Designing a minibinder against ribosomal protein bS6

The target was bS6, a protein of the small ribosomal subunit, from Candidatus Gottesmanbacteria.

Target sequence: MDNLYEMMLIERPGVSESEEKKLLVRLEKLLEGNGKIVKTENLGKKALSYRIKKETEGKYWLLNLEIKPASVSEFSAKIKMEEDILRFLILRKKIKAASVKVEKKNTKEKENKKVSTKGRSQRSK

The starting binder was a helical miniprotein of 65 residues: QSIEEVIAKNLPILMRWYQENIPDVKDNIKFIYEVKRRVDKVKEDSPIVRFLRRLIKALLEIINQ

Modelled complex:
């Protein structure tokens, strides 16, 4: 069962857009089979109150994640290996609440489909 | 003092303290409560403010155990 998490990620300020995209793709790949990134928000560069890995600024990202709880530790351990990440923290959100509403609409559409497809109505071709 | 300044000054150090599981959390309890007081006055409901509130709550749980 996947839980909802938020991750604050502070990236080195000098990472190019192309390297940044590669970093985000690597994070998505680390989660394959065990979760996914639901949303990413770039919050911009901000001054740091103290130097982290020789940097005085960081680029802040907020990510919303769905991850199996048992996999969070492994994900965190792999993120720690990323040199371009100055600091990150993953915090658990509330339980996943959104899935029930979608199923009701799908049931309605199934009721209509059996009516006409059986017939030889298209024999004329 | 704007909420963005509060975030820039405090979020990285609070994240560090939580992550490193910390002698520094207990040594800094007064500071953590002062940040909480400032954040509690913020009416903005942005994602970064919600994350900061969540982090402060988690730190205070460590202190009170």
């Amino acid at each position: 069962m996947d839980n909802l998490y938020e991750m604050m990620l502070i990236e080195r300020p000098g990472v190019s857009e192309s390297e940044e995209k590669k970093l985000l793709v690597r994070l998505e790949k680390l989660l394959e089979g065990n979760g996914k990134i639901v949303k990413t928000e770039n919050l911009g560069k901000k001054a740091l109150s103290y130097r982290i890995k020789k940097e005085t600024e960081g680029k802040y990202w907020l990510l919303n994640l769905e991850i199996k709880p048992a996999s969070v530790s492994e994900f965190s351990a792999k993120i720690k290996m990323e040199e371009d990440i100055l600091r990150f923290l993953i915090l658990r959100k509330k339980i996943k609440a959104a899935s029930v509403k979608v199923e009701k609409k799908n049931t309605k559409e199934k009721e209509n489909k059996k009516v006409s497809t059986k017939g030889r109505s298209q024999r004329s071709k | 003092q704007s909420i963005e300044e509060v975030i820039a000054k405090n979020l990285p150090i609070l994240m560090r303290w939580y992550q490193e599981n910390i002698p520094d959390v207990k040594d800094n309890i007064k500071f953590i409560y002062e940040v909480k007081r400032r954040v509690d006055k913020v009416k903005e409901d942005s994602p970064i403010v919600r994350f900061l509130r969540r982090l402060i709550k988690a730190l205070l749980e460590i202190i009170n155990q």

The site lay across the target's strands, where Met8, Ile10, Leu62, Leu89 and Leu91 offered a hydrophobic surface, with Glu6, Lys46, Arg87 and a loop bearing Tyr50 nearby. The binder met it with its first and third helices. All the structures and binding effects described here came from computation rather than measurement.

The first trial, Ala58Glu in the binder's third helix, left predicted binding essentially unchanged. The alanine had no steady contact with the target, and the glutamate only grazed the target's Leu91. Elsewhere, binder Leu11 lost contact with target Tyr60. Position 58 seemed peripheral enough to tolerate a charge, and the starting design stayed in place.

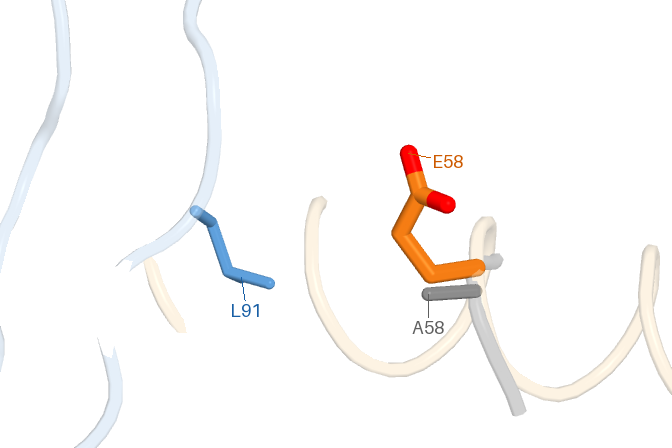
Ala58Glu beside target Leu91, with the old side chain in gray, the new one in orange and target residues in blue. Throughout, dashed lines are the polar contacts of just the one model drawn; the description keeps to bonds found in a majority of the models.

Trial 2 combined Arg16Leu with Phe51Gln and came out far behind in the prediction. Leucine still lay against the target's Arg87, without the clash of positive charges. But Phe51, in the third helix, had covered the target's Glu6, Met8, Leu62, Leu89 and Leu91, and glutamine reached only Glu6 and Met8. Putting a polar amide on that hydrophobic patch was the likelier cost, though the substitutions were not tested separately.

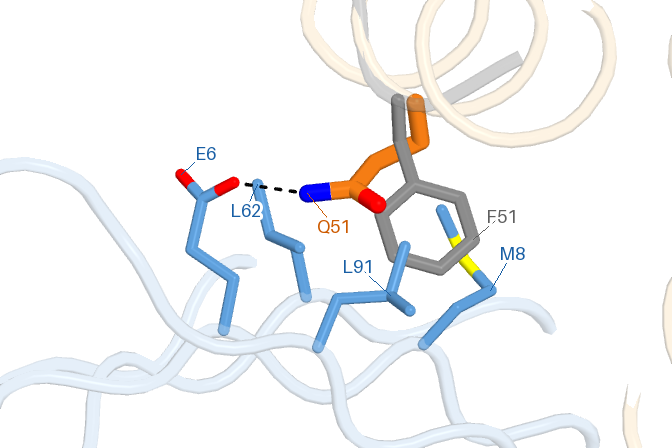
Phe51Gln with target Glu6, Met8, Leu62 and Leu91, the old binder overlaid on the new pose.

Trial 3 made Leu11Thr, Pro12Ala and Ile13Val in the first helix, and the modelled interaction got stronger. Threonine gave up most of the leucine's contact with target Met8 and Tyr60. Alanine lost the proline's contact with target Ile10 but kept the backbone hydrogen bond to Tyr50, which valine touched as isoleucine had. The binder also shifted, bringing its Lys9 against Ala47, its Arg16 against Tyr50 and its Gln19 into a hydrogen bond with Arg87. Smaller side chains, or a helix relieved of proline, may have allowed a better seating. All three were carried forward together.

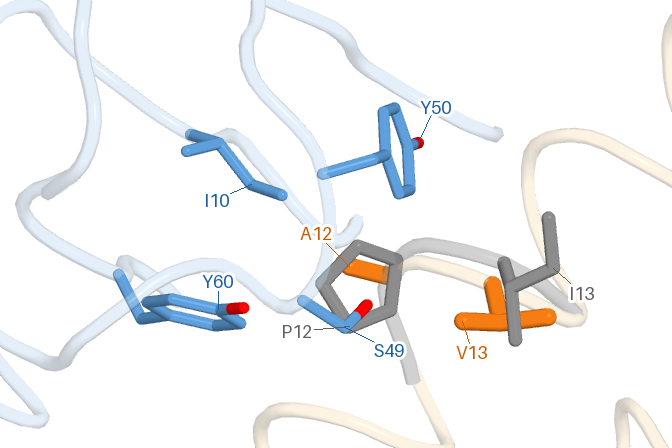
Pro12Ala and Ile13Val with target Ile10, Ser49, Tyr50 and Tyr60, the old binder overlaid on the new pose.

With Ala8His and Gln65Met, trial 4 was predicted to bind worse than the best design so far. Histidine, in the first helix, kept the alanine's contacts with target Lys46 and Tyr60, including the backbone hydrogen bond. At the binder's tail, methionine lost a faint touch on target Ser116 and Thr117. Binder Glu20 gained a salt bridge to Arg87, while binder Ile48 came away from Tyr60. These mixed changes gave no clear explanation, and neither substitution was kept.

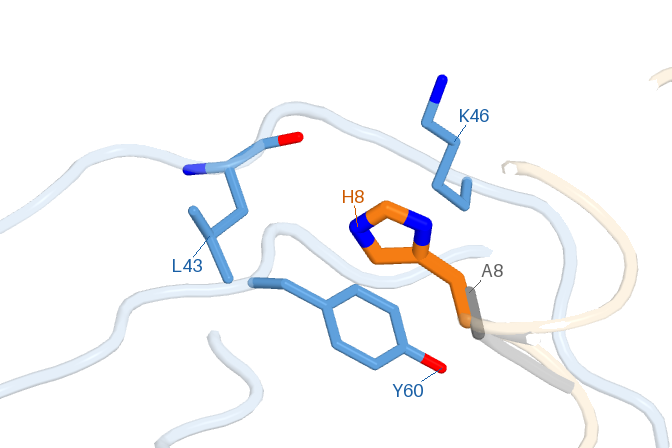
Ala8His among target Leu43, Lys46 and Tyr60.

In trial 5, Ala12Phe made no real difference to predicted binding. The ring spread over the target's Ile10, Leu48, Ser49, Tyr50, Ile52 and Arg87, and the backbone hydrogen bond moved from Tyr50 to Arg87. Meanwhile, the binder's Val13 and Arg16 left Tyr50, and its Gln19 lost the bond to Arg87. The gains apparently came at the neighbours' expense, and alanine stayed.

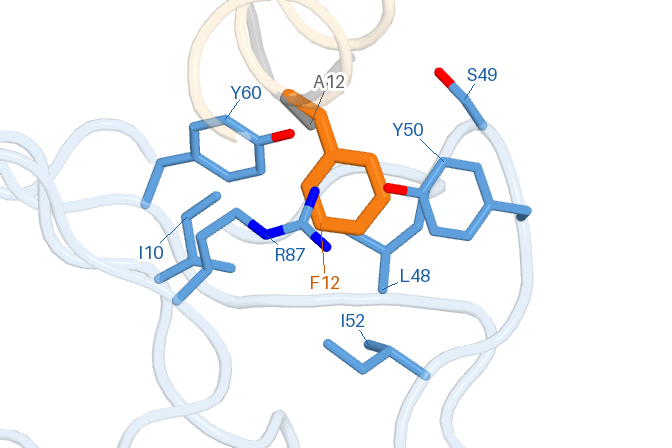
Ala12Phe with target Ile10, Leu48, Ser49, Tyr50, Ile52, Tyr60 and Arg87.

Trial 6, Tyr18Asp, gave a much poorer predicted binder. From the first helix, tyrosine had lain across the target's Leu89 and Leu91, whereas aspartate reached only Leu89. Binder Gln19 also lost contact with Leu89, and a new salt bridge from binder Glu20 to target Arg87 did not compensate. A short, charged side chain was probably a poor cover for these leucines.

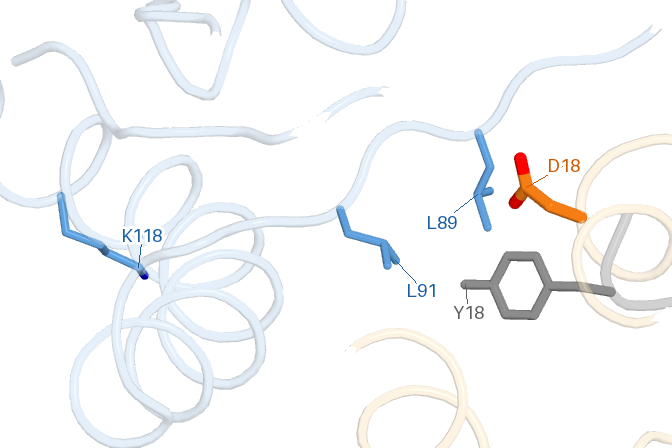
Tyr18Asp with target Leu89, Leu91 and Lys118.

Arg16Gly, in trial 7, came out ahead in the prediction. The arginine had rested on the target's Tyr50 and Arg87, holding two positive charges close together, and glycine hardly touched Arg87. The backbone hydrogen bond of binder Ala12 switched from Tyr50 to Arg87, while Val13 lost its packing on Tyr50 and Gln19 its bond to Arg87. Relief of repulsion or crowding plausibly outweighed those losses, even though glycine tends to destabilize a helix. This became the best design so far.

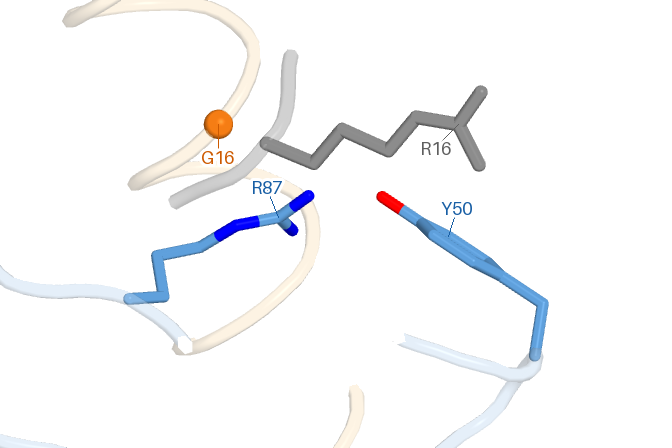
Arg16Gly next to target Tyr50 and Arg87.

Trial 8 tried Tyr18Trp, and predicted binding was reduced. Tryptophan kept the contact with target Leu89 but, despite its size, missed Leu91. This suggested that the shape and placement of the ring mattered as well as its hydrophobicity, and tyrosine was retained.

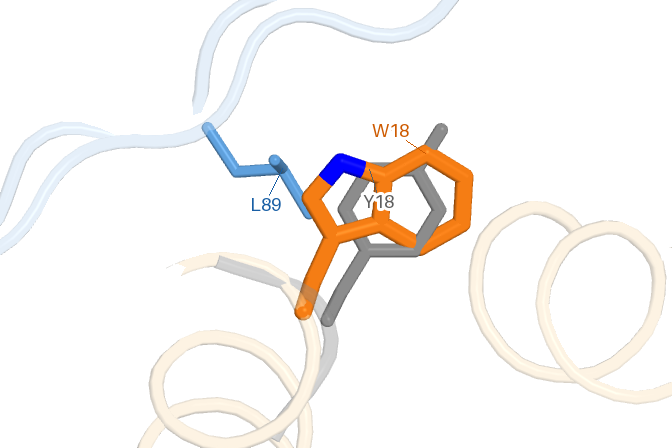
Tyr18Trp by target Leu89, the old binder overlaid on the new pose.

Trial 9 brought together Gly16Trp, Tyr18Leu and Asp24Pro, and the modelled interaction got much weaker. Tryptophan settled against the target's Arg87, and binder Ala12 lost its backbone bond to that residue, although Val13 regained Tyr50. Leucine, like the earlier replacements for Tyr18, touched Leu89 without Leu91. Loop position 24 made no steady contact before or after. Either change in the helix could have contributed, as could the proline's effect on the loop.

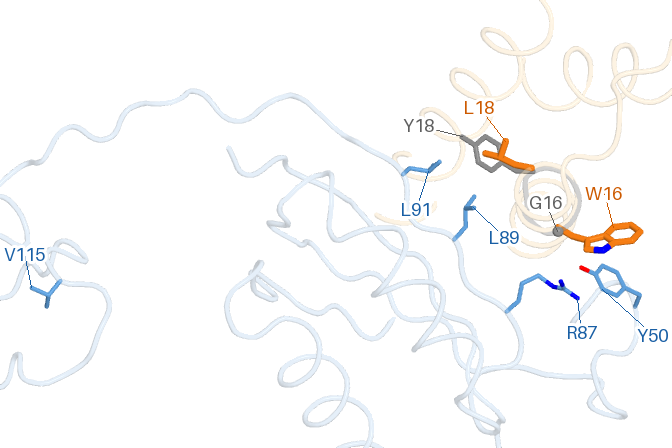
Tyr18Leu and Gly16Trp with target Tyr50, Arg87, Leu89, Leu91 and Val115.

The set of Met15Ile, Arg54Met and Gln65Tyr in trial 10 was predicted to bind far worse. Met15 had stretched from the first helix over the target's Met8, Ile10, Arg87, Phe88 and Leu89, and the shorter, branched isoleucine missed Ile10. In the third helix, methionine kept the arginine's contacts with target Leu91 and Lys93 and touched Glu6, but could not replace the salt bridge to it. Ala12's bond to Arg87 also went, and position 65 stayed off the target. Lost reach and lost charge pairing were both plausible causes.

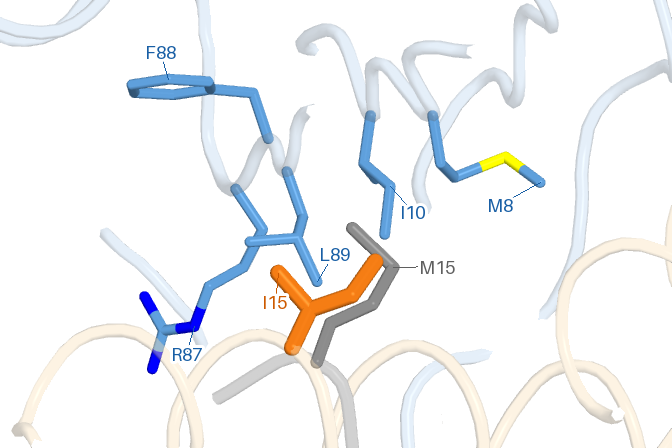
Met15Ile with target Met8, Ile10, Arg87, Phe88 and Leu89.

Trial 11, with Val13Gln, Asp24Trp and Gln65Thr, fell well behind in the prediction. Valine had only brushed the target's Ser49, Tyr50 and Arg87, while glutamine rested on Tyr50. Positions 24 and 65 remained without steady contacts. Binder Ala12 again lost its backbone bond to Arg87, a possible clue, but the contacts did little to explain so large a drop.

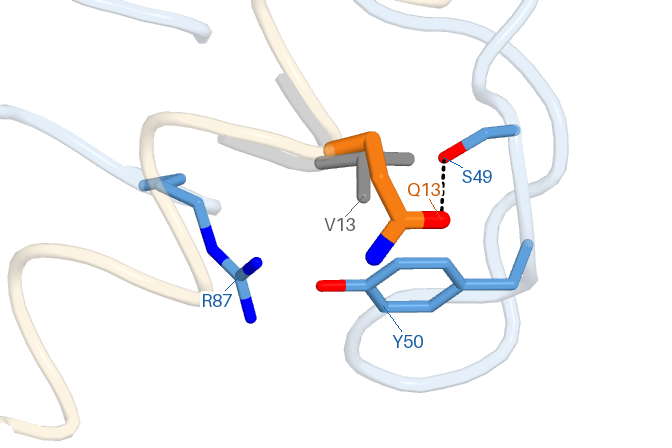
Val13Gln near target Ser49, Tyr50 and Arg87.

Ala12Asp and Met15Trp made trial 12 a far poorer predicted binder. The complex could not be placed with confidence, so there were no reliable new contacts to read. Alanine had supplied the backbone bond to target Arg87, and methionine had fitted among Met8, Ile10 and Leu89. A charge near that hydrophobic surface, or a rigid double ring upon it, could have disturbed the fit.

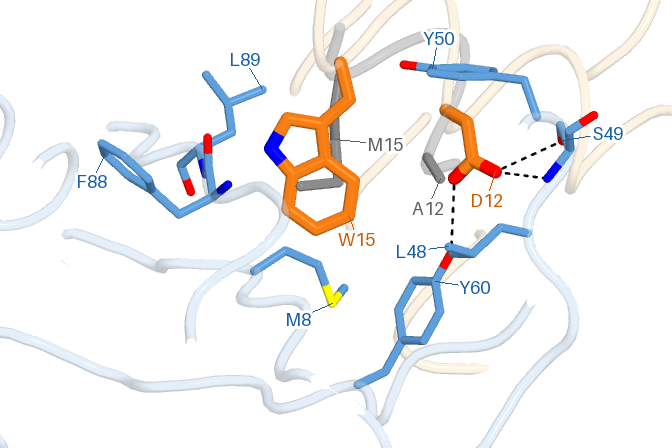
Met15Trp and Ala12Asp with target Met8, Leu48, Ser49, Tyr50, Tyr60, Phe88 and Leu89.

Trial 13 joined Met15Trp to Ile22Ala and Phe51Ile, and predicted binding was greatly reduced. The binder's position was again uncertain. Ile22, in a loop, had made no steady target contact, but Met15 and Phe51 had both covered target Met8 and Leu89. Tryptophan at 15 was common to both uncertain complexes, which cast suspicion on it without isolating its effect.

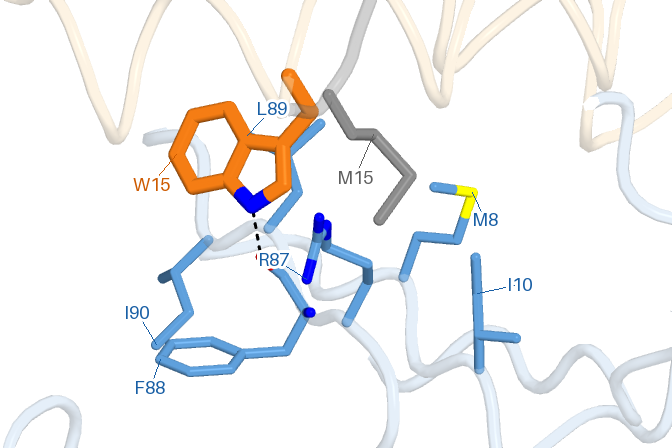
Met15Trp with target Met8, Ile10, Arg87, Phe88, Leu89 and Ile90.

In trial 14, Lys9Tyr alone left the modelled interaction far weaker. From the first helix, lysine had run along the target's Ala47, Leu48 and Ser49. Tyrosine lay against Ser49 and Tyr50 instead, and new contacts from binder Gln19 to Leu89 and binder Ile48 to Lys46 did not make up the difference. A slender, flexible chain probably followed this stretch of the target better than a ring could.

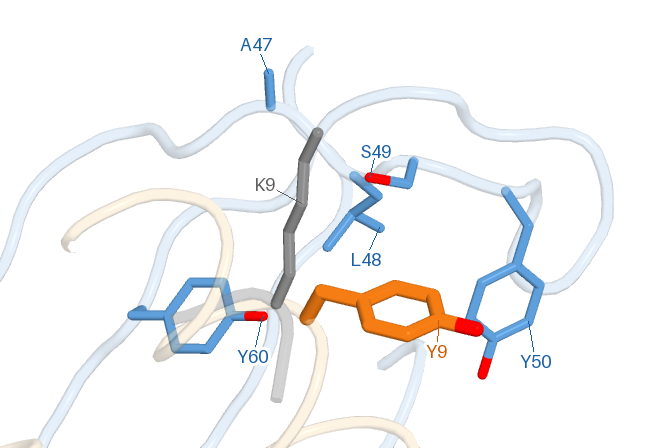
Lys9Tyr with target Ala47, Leu48, Ser49, Tyr50 and Tyr60.

Trial 15 paired Gln19Asn with Phe51Trp, and predicted binding was improved. Glutamine had made only glancing contact with the target's Lys80, Phe88 and Leu89, whereas the shorter asparagine hydrogen-bonded to the backbone of Phe88. Tryptophan preserved the phenylalanine's contacts and added a hydrogen bond to the backbone of target Glu6, something its ring NH allows and phenylalanine's ring does not. Binder Tyr18 lost contact with Leu91, so that contact was evidently dispensable here. Either new bond may have helped, and the pair entered the best design so far.

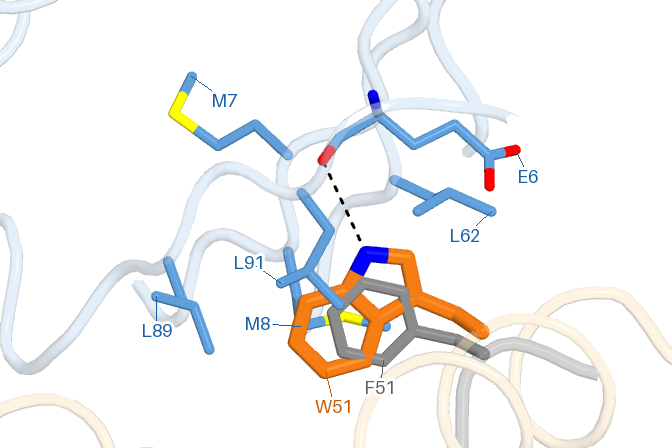
Phe51Trp with target Glu6, Met7, Met8, Leu62, Leu89 and Leu91.

Trial 16, combining Ile22Pro, Ile48Met and Ala58Glu, was predicted to bind much worse. Methionine, in the third helix, touched the target's Leu43 and Tyr60 just as isoleucine had. Position 22 stayed off the target, Glu58 again skimmed Leu91, and binder Arg54 gained a hydrogen bond to the backbone of target Arg92. The contacts did not account for the decline. Since Ala58Glu had been neutral in the starting design, the other two substitutions were likelier suspects.

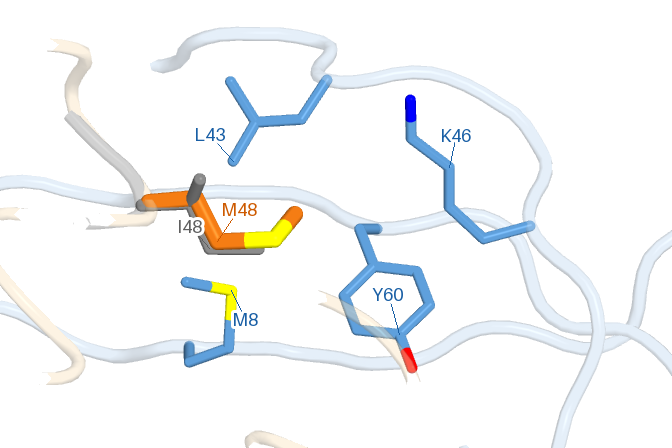
Ile48Met with target Met8, Leu43, Lys46 and Tyr60.

With Ile48Met and Lys57Glu, trial 17 came out far behind in the prediction. Methionine added target Met8 and Lys46 to its contacts, and glutamate, also in the third helix, turned a repulsion with target Lys94 into a salt bridge. Yet the binder shifted, its Val13 meeting Tyr50 and its Arg54 leaving Leu91. Changes that looked favorable locally may have unsettled the whole fit. Ile48Met had featured in two large declines, though never alone.

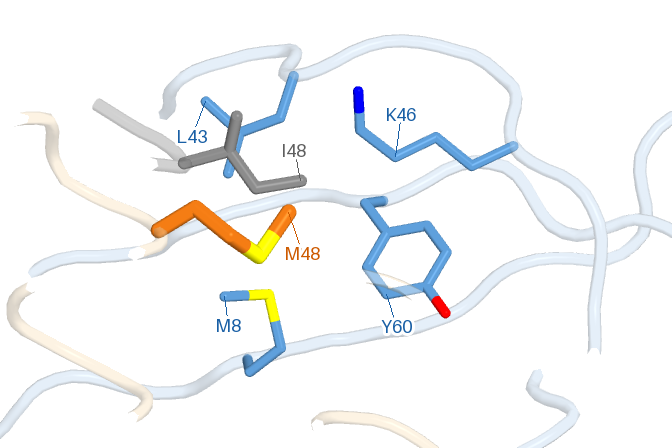
Ile48Met in the shifted complex, with target Met8, Leu43, Lys46 and Tyr60.

The best design overall was that of trial 15, carrying Leu11Thr, Pro12Ala, Ile13Val, Arg16Gly, Gln19Asn and Phe51Trp. It was predicted to bind far better than the start, with a confidently modelled interface.

Final sequence: QSIEEVIAKNTAVLMGWYNENIPDVKDNIKFIYEVKRRVDKVKEDSPIVRWLRRLIKALLEIINQ

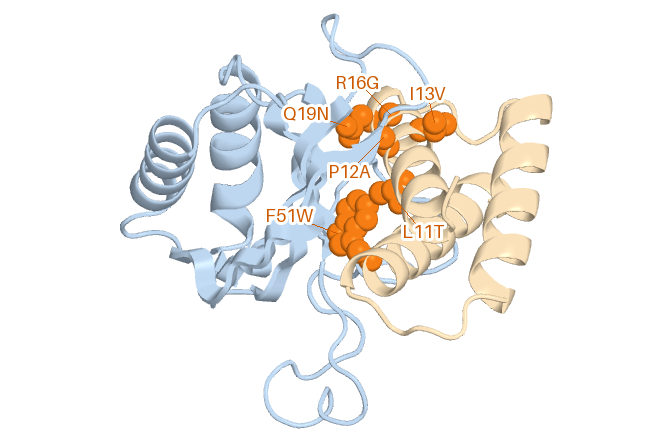
The whole final complex, with the target in pale blue, the binder in pale orange and the side chains that differ from the start as orange spheres.

For this target, the predictions favored a hydrophobic centre with well-fitted side chains: flexible methionine at binder position 15, tyrosine at 18, a large aromatic at 51 and leucine at 55, together covering the target's Met8, Ile10, Leu62, Leu89 and Leu91. Isoleucine at 48 sat against Leu43 and Tyr60, and lysine at 9 followed Ala47 and Leu48. Around them, the favored design bonded to the target's backbone through Asn19 and Trp51, hydrogen-bonded to Tyr60 and Arg87 through the backbone at Ala8 and Ala12, and paired its Arg54 and Glu4 with the target's Glu6 and Lys46.

The predictions also favored glycine over arginine at 16, opposite the target's Arg87, and smaller residues at 11 to 13 as a group, although phenylalanine was tolerated at 12. They argued directly against aspartate or tryptophan at 18 and tyrosine at 9. Less certainly, because other substitutions came with them, they argued against tryptophan or isoleucine at 15, glutamine or isoleucine at 51, methionine at 48 and loss of the positive charge at 54. Extra contacts or a new salt bridge did not by themselves ensure better predicted binding.